Target, a TOBE domain protein from Sulfurimonas: MSHIIAQVQEIQSVQNLNILSFTCKDIALKMMSLDLNDTITKDSQVMLTCKPTAIAIGKNIQGELSYANQLHVTIVSLEVGQLLCALKLQFKEFVLESIITTDSQKRMQLQAGDEVTALIKSSDLSIKEVL

Starting design, a 70-residue minibinder: NEEEEEEELEEILLDDAGILSRIMRQDGIKDEEEFVNEMREDLREFFPGASEKVIERVTEKAREAYFAQQ

Computed backbone of the complex, before any changes:
């Protein structure tokens, strides 16, 4: 799973729904969770995770997207299978991995060195560990 | 025939399942139930045309390979 270290900036709760905002190297991140450990408060340092299959890739996006987390990344490398393609992505000092179909990789002409947007829904981020 | 086509699909999927297994190993997944559940979900998501029989056989072979490397 992909890991990002971030600091909690705000927690908003309505019943069981928790909406957290974080800062990672001055980049804002959003997480939506139905369960939140009571020890997590403002200024907590956390390790965030996201499944590689939940990280979408946008290239040359025109318009607006509803993804709460839109990270500017560089493709470091690709592992291209017959049907699946794993992308190693650099976001600041962190390395993320995304899995897309090989058909998508070919259609989008993704290559190492490309600057693209990693798209992650707020519901697809989770806290792995409080640091 | 259908059996031969399923065997061919199984071989293709097993190769690509190796990509999923590598990522799970980098993430430090050590629980067999967790591995199996994630592999099934990923295979179903990416290959919705594959029968459950094929998905289960690919998942089992991937599990055997993954946990044989202790």
């Amino acid at each position: 799973m992909s890991h990002i270290i971030a600091q909690v900036q705000e927690i908003q709760s309505v019943q069981n729904l928790n909406i957290l905002s974080f800062t990672c190297k001055d980049i804002a991140l959003k997480m939506m969770s139905l369960d939140l450990n009571d020890t997590i408060t403002k200024d907590s340092q956390v390790m965030l995770t996201c499944k590689p299959t939940a990280i979408a890739i946008g290239k040359n996006i025109q318009g607006e997207l509803s993804y709460a987390n839109q990270l500017h990344v560089t493709i470091v490398s690709l592992e291209v299978g017959q049907l699946l393609c794993a992308l190693k992505l650099q976001f600041k000092e962190f390395v993320l991995e995304s899995i897309i179909t090989t058909d998508s990789q070919k259609r989008m002409q993704l290559q190492a060195g490309d600057e693209v947007t990693a798209l992650i829904k707020s519901s697809d981020l989770s806290i792995k560990e409080v640091l | 025939n259908e059996e031969e086509e399923e065997e061919e699909l199984e071989e293709i999927l097993l190769d690509d399942a190796g990509i999923l297994s590598r990522i799970m190993r980098q993430d430090g997944i050590k629980d067999e139930e967790e591995f199996v559940n994630e592999m099934r979900e990923d295979l179903r998501e990416f290959f919705p045309g594959a029968s459950e029989k094929v998905i289960e056989r690919v998942t089992e072979k991937a599990r055997e390979a993954y946990f044989a490397q202790q």

The target's site has a hydrophobic center, including L83, L84 and I99, bordered by P52, T53 and the charged K51, E79, K88 and E97. The binder's first helix lays I12, I19, L20 and I23 across it, while binder D16 hydrogen bonds to the backbone of the target's Q82–L84 loop. Binder F46, on the second helix, and the neighboring F47 add aromatic packing.

All structures and outcomes here are computed, and none comes from a laboratory experiment. Each candidate is made from and compared with the incumbent, the best design so far.

## Candidate 1

What follows from making D15E, Q26D and D27E together in the binder's first helix?

Prediction: The swaps are expected to enhance affinity, and the candidate becomes the incumbent. The longer E15 hydrogen bonds to target Q82, which D15 only grazes. The other changes look less helpful: D26 brings a negative charge near target E97, and E27 gives up packing and a backbone hydrogen bond with target M1 for a faint contact with P52. This comparison cannot assign credit to any one swap.

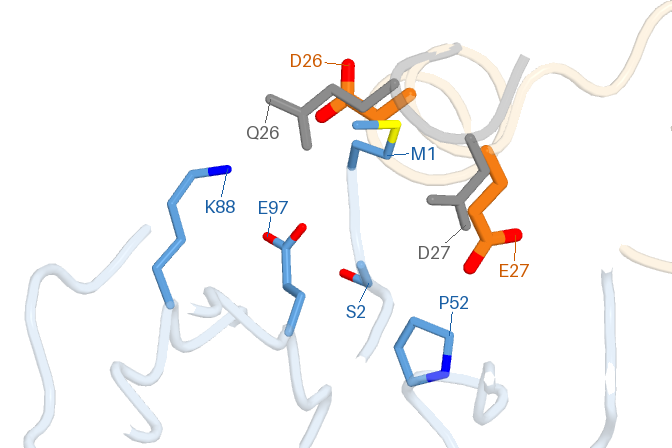
Binder swaps D27E and Q26D near target M1, S2, P52, K88 and E97, with old side chains gray, new ones orange and target residues blue. These views use one predicted model apiece and draw its polar contacts as dashes; some don't hold up in repeat predictions, and the text doesn't count them.

## Candidate 2

Does reversing a charge in the binder's second helix, with E41K, matter?

Prediction: Computed affinity is essentially unchanged, and the incumbent keeps E41. A salt bridge to target K51 gives way to neighboring positive charges, so the contacts alone do not explain the result. Perhaps water screens this pairing.

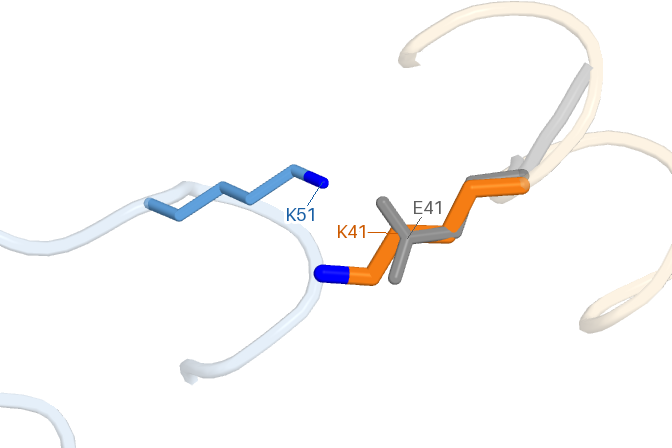
Binder swap E41K beside target K51.

## Candidate 3

What does an aromatic ring do in the binder's first helix, as R22Y?

Prediction: Modelled affinity decreases sharply, and R22 stays. The arginine forms salt bridges with target E79 and E97, despite lying near the positive K88. The variant has no reliable bound structure, but a neutral tyrosine cannot pair charges with those acids, which is a likely cost.

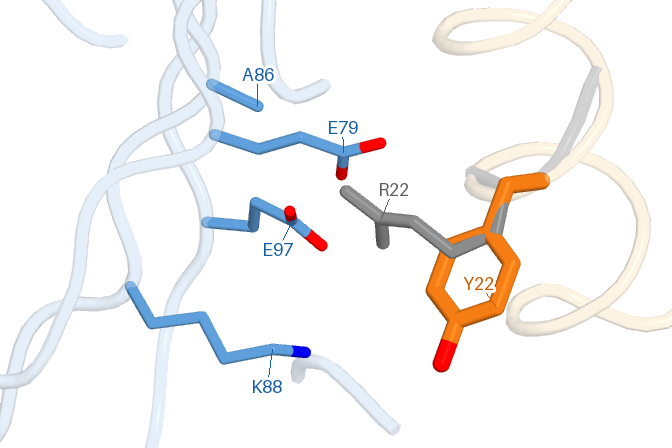
Binder swap R22Y, overlaid on the earlier design's pose, with target E79, A86, K88 and E97.

## Candidate 4

How does the binder respond to a larger hydrophobic side chain, I23F?

Prediction: Expected affinity is lower, so the swap is dropped. I23 rests against target E97 and I99, whereas the phenylalanine meets P52 instead. Contacts shift along the first helix: binder I19 moves from target E79 to L84, binder L20 reaches target I99, and binder E15 loses its hydrogen bond to target Q82. The ring may be too bulky to fit without displacing the helix.

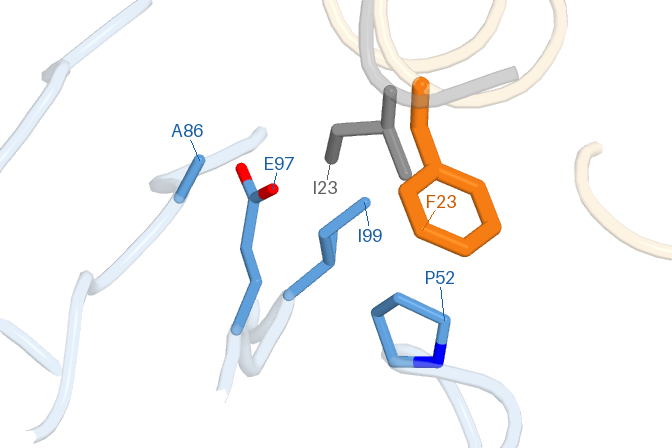
Binder swap I23F among target P52, A86, E97 and I99.

## Candidate 5

What if the binder's first helix takes L20M, I23M and E27L?

Prediction: The combination is expected to reduce affinity and is not kept. In the incumbent, L20 lies against target L84, I23 against target E97 and I99, and E27 just reaches target P52. The variant's placement is uncertain. Flexible methionines may fit less snugly than branched side chains, or the lost acid may matter.

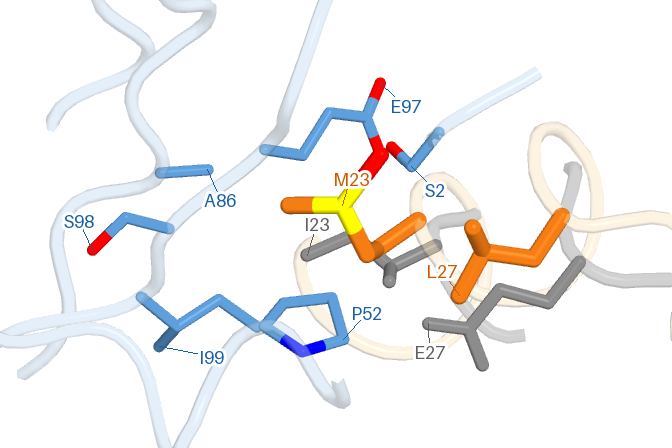
Binder swaps I23M and E27L near target S2, P52, E97 and I99.

## Candidate 6

What comes of trimming one carbon from the binder with I23V?

Prediction: Computed affinity increases, making this the incumbent. Valine keeps the packing against target E97 and I99 and adds P52. Nearby, binder L20 gains target I99, binder D26 forms a salt bridge with target K88, and binder E27 hydrogen bonds to the backbone of target S2. The smaller side chain plausibly lets the helix settle closer.

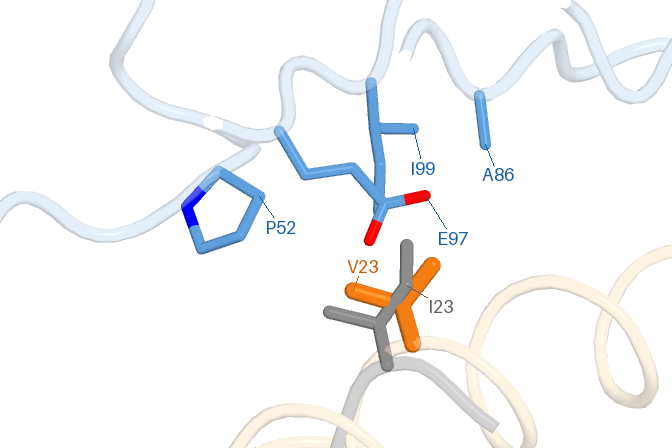
Binder swap I23V among target P52, A86, E97 and I99.

## Candidate 7

How does neutralizing two acids in the binder's first helix, by E15L and D26Q, play out?

Prediction: Modelled affinity is lower, and both acids remain. Position 15 only brushes target Q82 with either side chain. Q26 sheds the like-charge approach to target E97 but also the salt bridge to K88. Losing that bridge is the likelier cause, though the swaps are not separated.

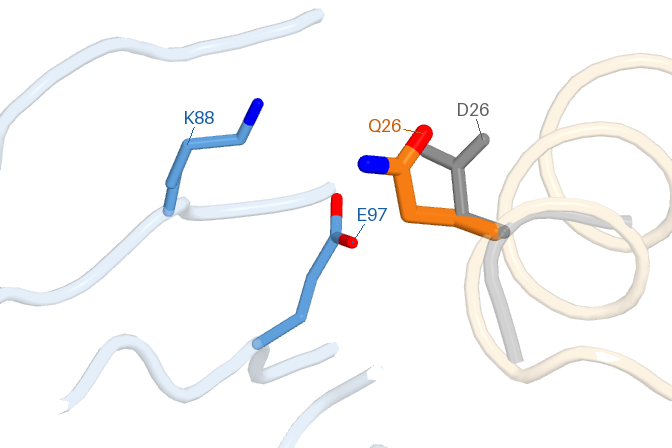
Binder swap D26Q with target K88 and E97.

## Candidate 8

What happens with tryptophan in the binder's first helix, R22W?

Prediction: This swap is expected to reduce affinity greatly, leaving the incumbent in place. No dependable binding geometry emerges. Like tyrosine, tryptophan offers a broad ring but cannot replace the salt bridges to target E79 and E97, suggesting that this position calls for positive charge.

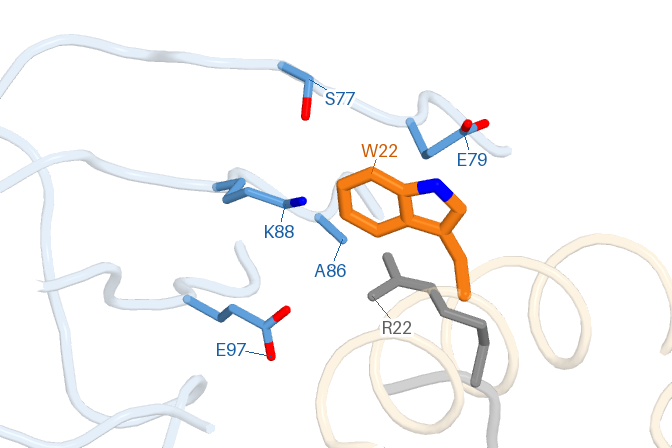
Binder swap R22W near target S77, E79, K88 and E97.

## Candidate 9

What do D42A, R44K and E45Q do in the binder's second helix?

Prediction: Expected affinity is higher, and all three are carried forward. E45 only skims target T53, but Q45, whose amide can donate a hydrogen bond, bonds to its backbone. Position 42 stays in marginal contact with target T53, and position 44 has no lasting contact before or after. The new bond is a plausible explanation, although Q45 is not tested alone.

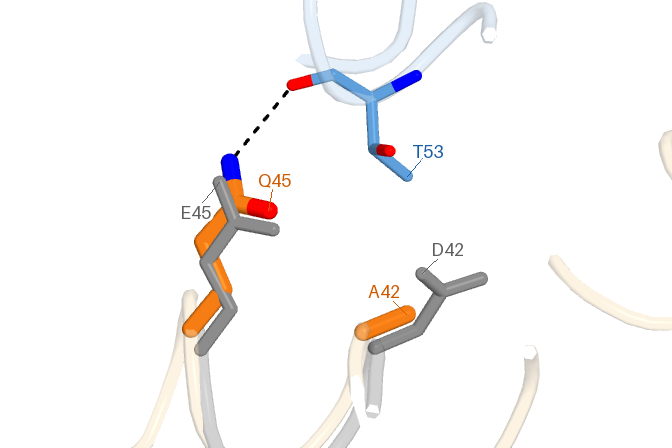
Binder swaps D42A and E45Q around target T53.

## Candidate 10

What is the effect of E27D, which restores the binder's original residue there?

Prediction: Computed affinity decreases, so E27 is retained. The glutamate hydrogen bonds to both backbone and side chain of target S2 and nestles against S2 and P52. Aspartate hardly reaches target M1, S2 or P52. Since the charge is the same, length appears to be what counts.

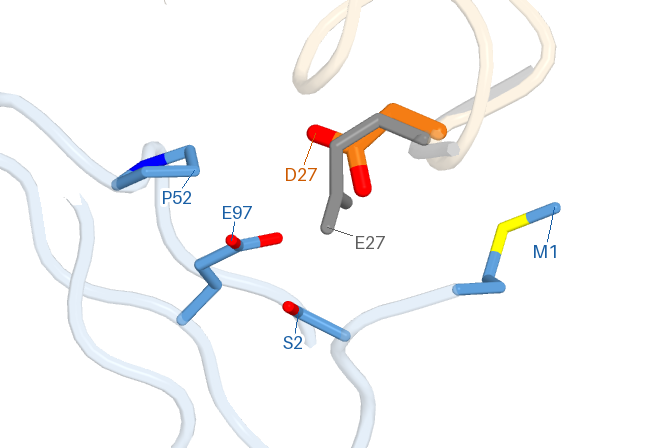
Binder swap E27D near target M1, S2, P52 and E97.

## Candidate 11

How does the binder fare with I19F in its first helix and F46H in its second?

Prediction: Modelled affinity is far lower, and neither swap is kept. In the incumbent, I19 leans on target E79, while F46 sits among target T53, L84, I99, I100 and T101. The variant cannot be placed with confidence. A smaller, polar histidine probably suits that pocket poorly, though added bulk at position 19 could also contribute.

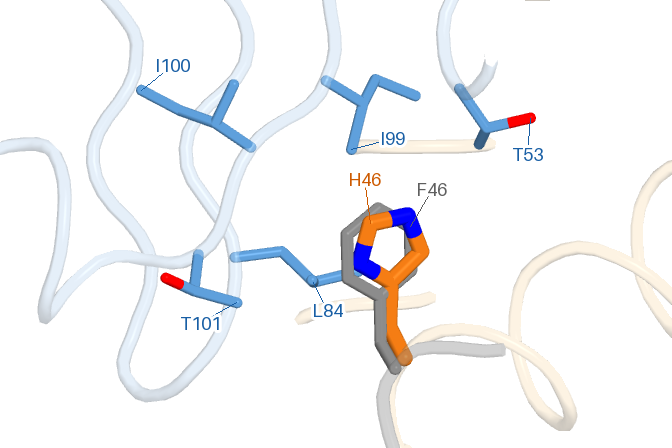
Binder swap F46H among target T53, L84, I99, I100 and T101.

## Candidate 12

What about a small side chain in the binder's first helix, I19A?

Prediction: Expected affinity decreases steeply, and I19 stays. Isoleucine packs against target E79, which alanine scarcely touches. That modest change does not fully explain so large an effect; alanine may leave a gap between helix and target.

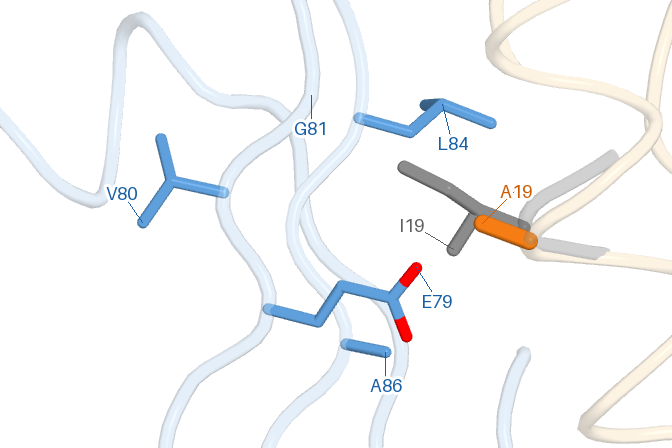
Binder swap I19A near target E79, G81, L84 and A86.

## Candidate 13

Where do Q45L, F47Y and T59V together take the binder?

Prediction: They are expected to reduce affinity, and the incumbent stands. L45 packs against target T53 but lacks glutamine's hydrogen bond to its backbone. In the binder's loop, Y47 keeps target L83 and loses L84. Position 59, in the third helix, makes no steady contact either way. The first helix gains some contacts and loses others, so the losses at 45 and 47 are only possible causes.

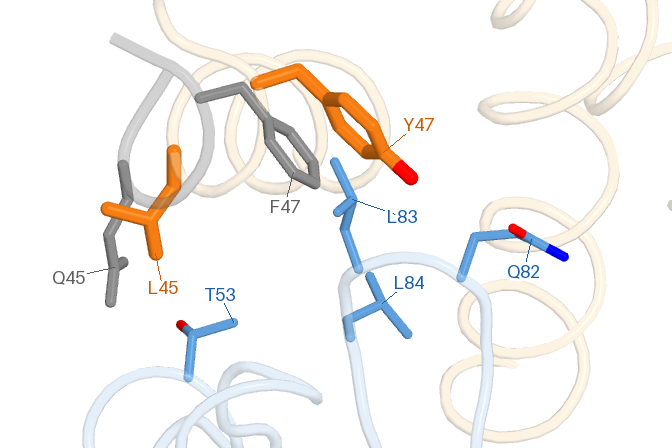
Binder swaps F47Y and Q45L with target T53, Q82, L83 and L84.

## Candidate 14

What results from Q45R and F46Y, side by side in the binder's second helix?

Prediction: Computed affinity is lower, so both are set aside. Y46 keeps most of phenylalanine's packing, apart from target I100, and hydrogen bonds to the backbone of target T53 and I99. R45 loses glutamine's bond to target T53. The new bonds may not repay that loss and the cost of burying a hydroxyl.

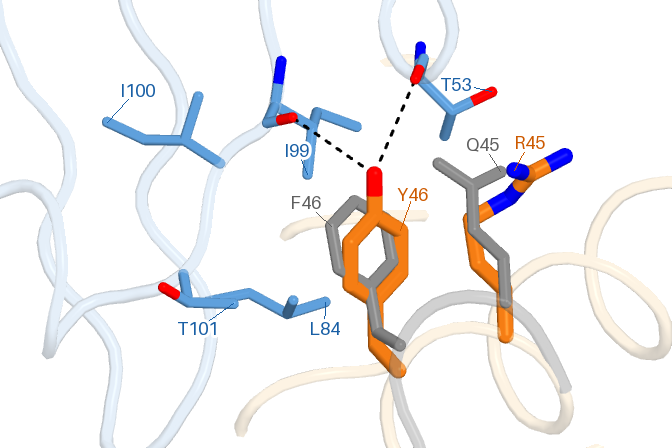
Binder swaps F46Y and Q45R near target T53, L84, I99, I100 and T101.

## Candidate 15

How does D16R, in the binder's first helix, affect binding?

Prediction: A large decrease in affinity is predicted, and the swap is discarded. D16 tucks against target L83 and L84 and hydrogen bonds to the backbone of Q82, L83 and L84. The variant has no trustworthy pose. A long, positive arginine may simply not fit so close to this loop.

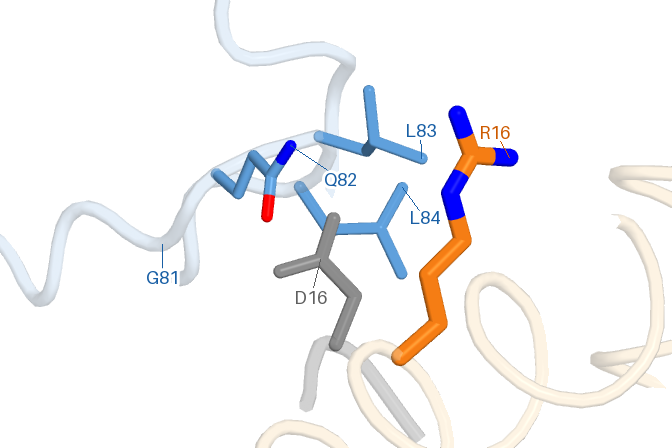
Binder swap D16R beside target G81, Q82, L83 and L84.

## Candidate 16

What if the same helix takes E11K and D16A?

Prediction: The pair is expected to enhance affinity and enters the incumbent. A16 gives up aspartate's hydrogen bonds but still touches target L84. Binder E15 now packs against target G81 and bonds to the backbone of Q82, while binder I19 loosens from target E79. Alanine favors helices and may spare the cost of burying a charge. Position 11 has no steady contact before or after, but its charge reversal could still contribute.

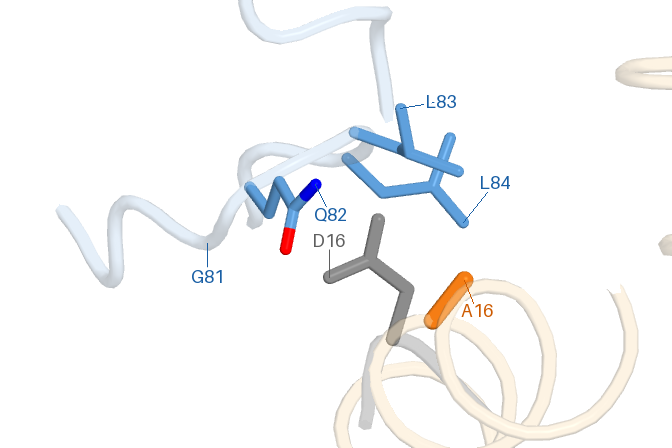
Binder swap D16A beside target G81, Q82, L83 and L84.

## Candidate 17

What do R22N, V23L and E27V do to the binder's first helix?

Prediction: Modelled affinity is much lower, and the incumbent holds. The variant's contacts cannot be read reliably. The swaps remove the charge that pairs with target E79, enlarge the side chain facing target P52, E97 and I99, and remove the acid that bonds to target S2. Any of these could be responsible.

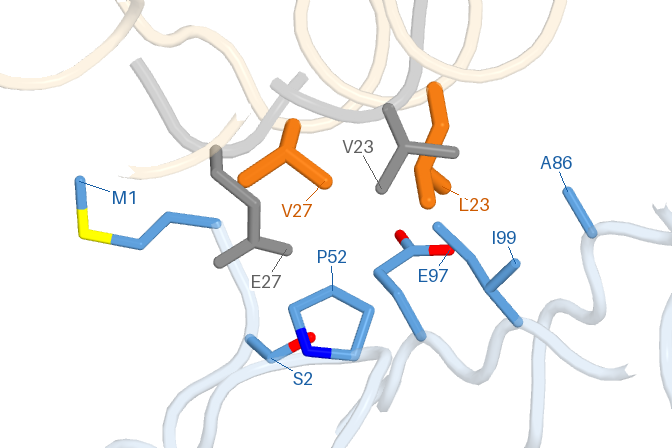
Binder swaps V23L and E27V near target S2, P52, E97 and I99.

## Candidate 18

How do I19R and F46Y work together in the binder?

Prediction: Expected affinity decreases markedly, and neither is adopted. Where I19 makes only light contacts, R19 forms a salt bridge with target E79 and packs against G81 and L84. Y46 keeps phenylalanine's packing and bonds to the backbone of target I99. These local gains do not explain the outcome. Binder D26, however, loses its links to target M1 and K88, hinting that the helix shifts.

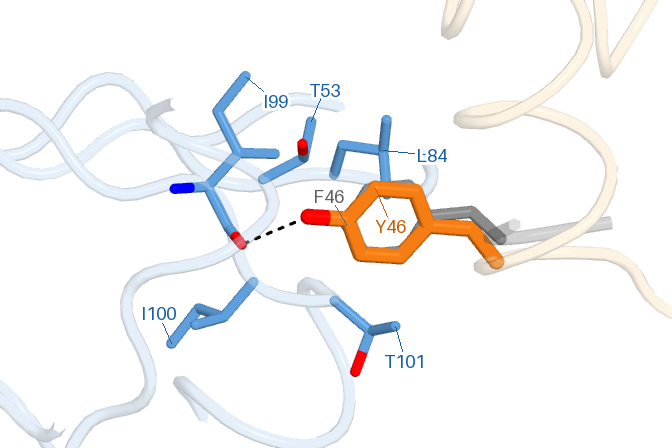
Binder swap F46Y among target T53, L84, I99, I100 and T101.

## Candidate 19

What follows from L20K, D26H and E27K in the binder's first helix?

Prediction: These swaps are expected to reduce affinity severely and are not kept. No convincing complex emerges. In the incumbent, L20 covers target L84 and I99, D26 pairs with target K88, and E27 bonds to target S2. Placing lysine on a hydrophobic patch and removing both acids are each plausible costs.

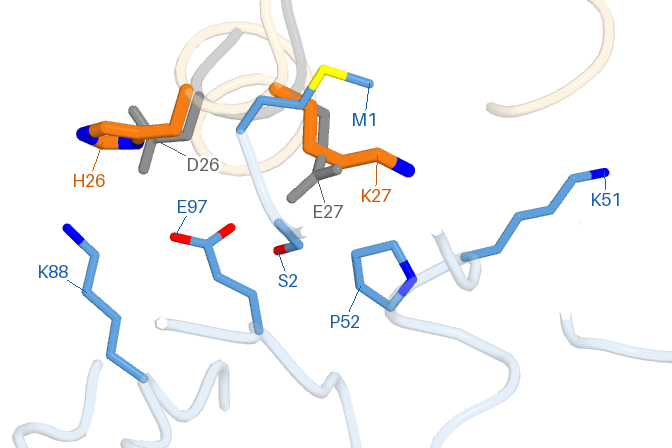
Binder swaps E27K and D26H, overlaid on the earlier design's pose, with target M1, S2, K51, P52, K88 and E97.

## The resulting design

The best design overall is candidate 16: NEEEEEEELEKILLEAAGILSRVMRDEGIKDEEEFVNEMREALKQFFPGASEKVIERVTEKAREAYFAQQ

It carries E11K, D15E, D16A, I23V, Q26D, D27E, D42A, R44K and E45Q. Its predicted affinity is far higher than the starting design's, and its interface is modelled with confidence.

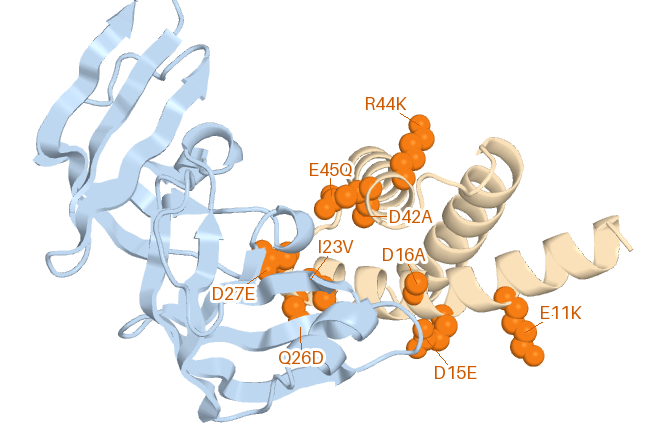
The whole final complex, with the target pale blue, the binder pale orange and side chains that differ from the start as orange spheres.

What does this target want from a binder?

The predictions favor a closely fitted hydrophobic center: binder L20 against target L84 and I99, a compact valine at 23, F46 in the pocket lined by target T53, L84 and I99–T101, and binder I12 and F47 along the target's L83 loop. Isoleucine is preferred at binder position 19, despite its light final contacts. Alanine serves at 16, at least alongside K11.

Around that center, they favor polar side chains with suitable charge and reach: binder R22 for target E79, binder D26 for target K88, binder E27 for target S2, and binder E15 and Q45 for the backbones of target Q82 and T53, respectively. Binder E38 also pairs with target K51, though no swap tests it.

On the binder, the predictions argue against aromatic rings at 22 or 23, arginine at 16, alanine at 19 and a shorter acid at 27. Polar rings at 46 and lysine at 20 also look unfavorable, though they appear only alongside other swaps.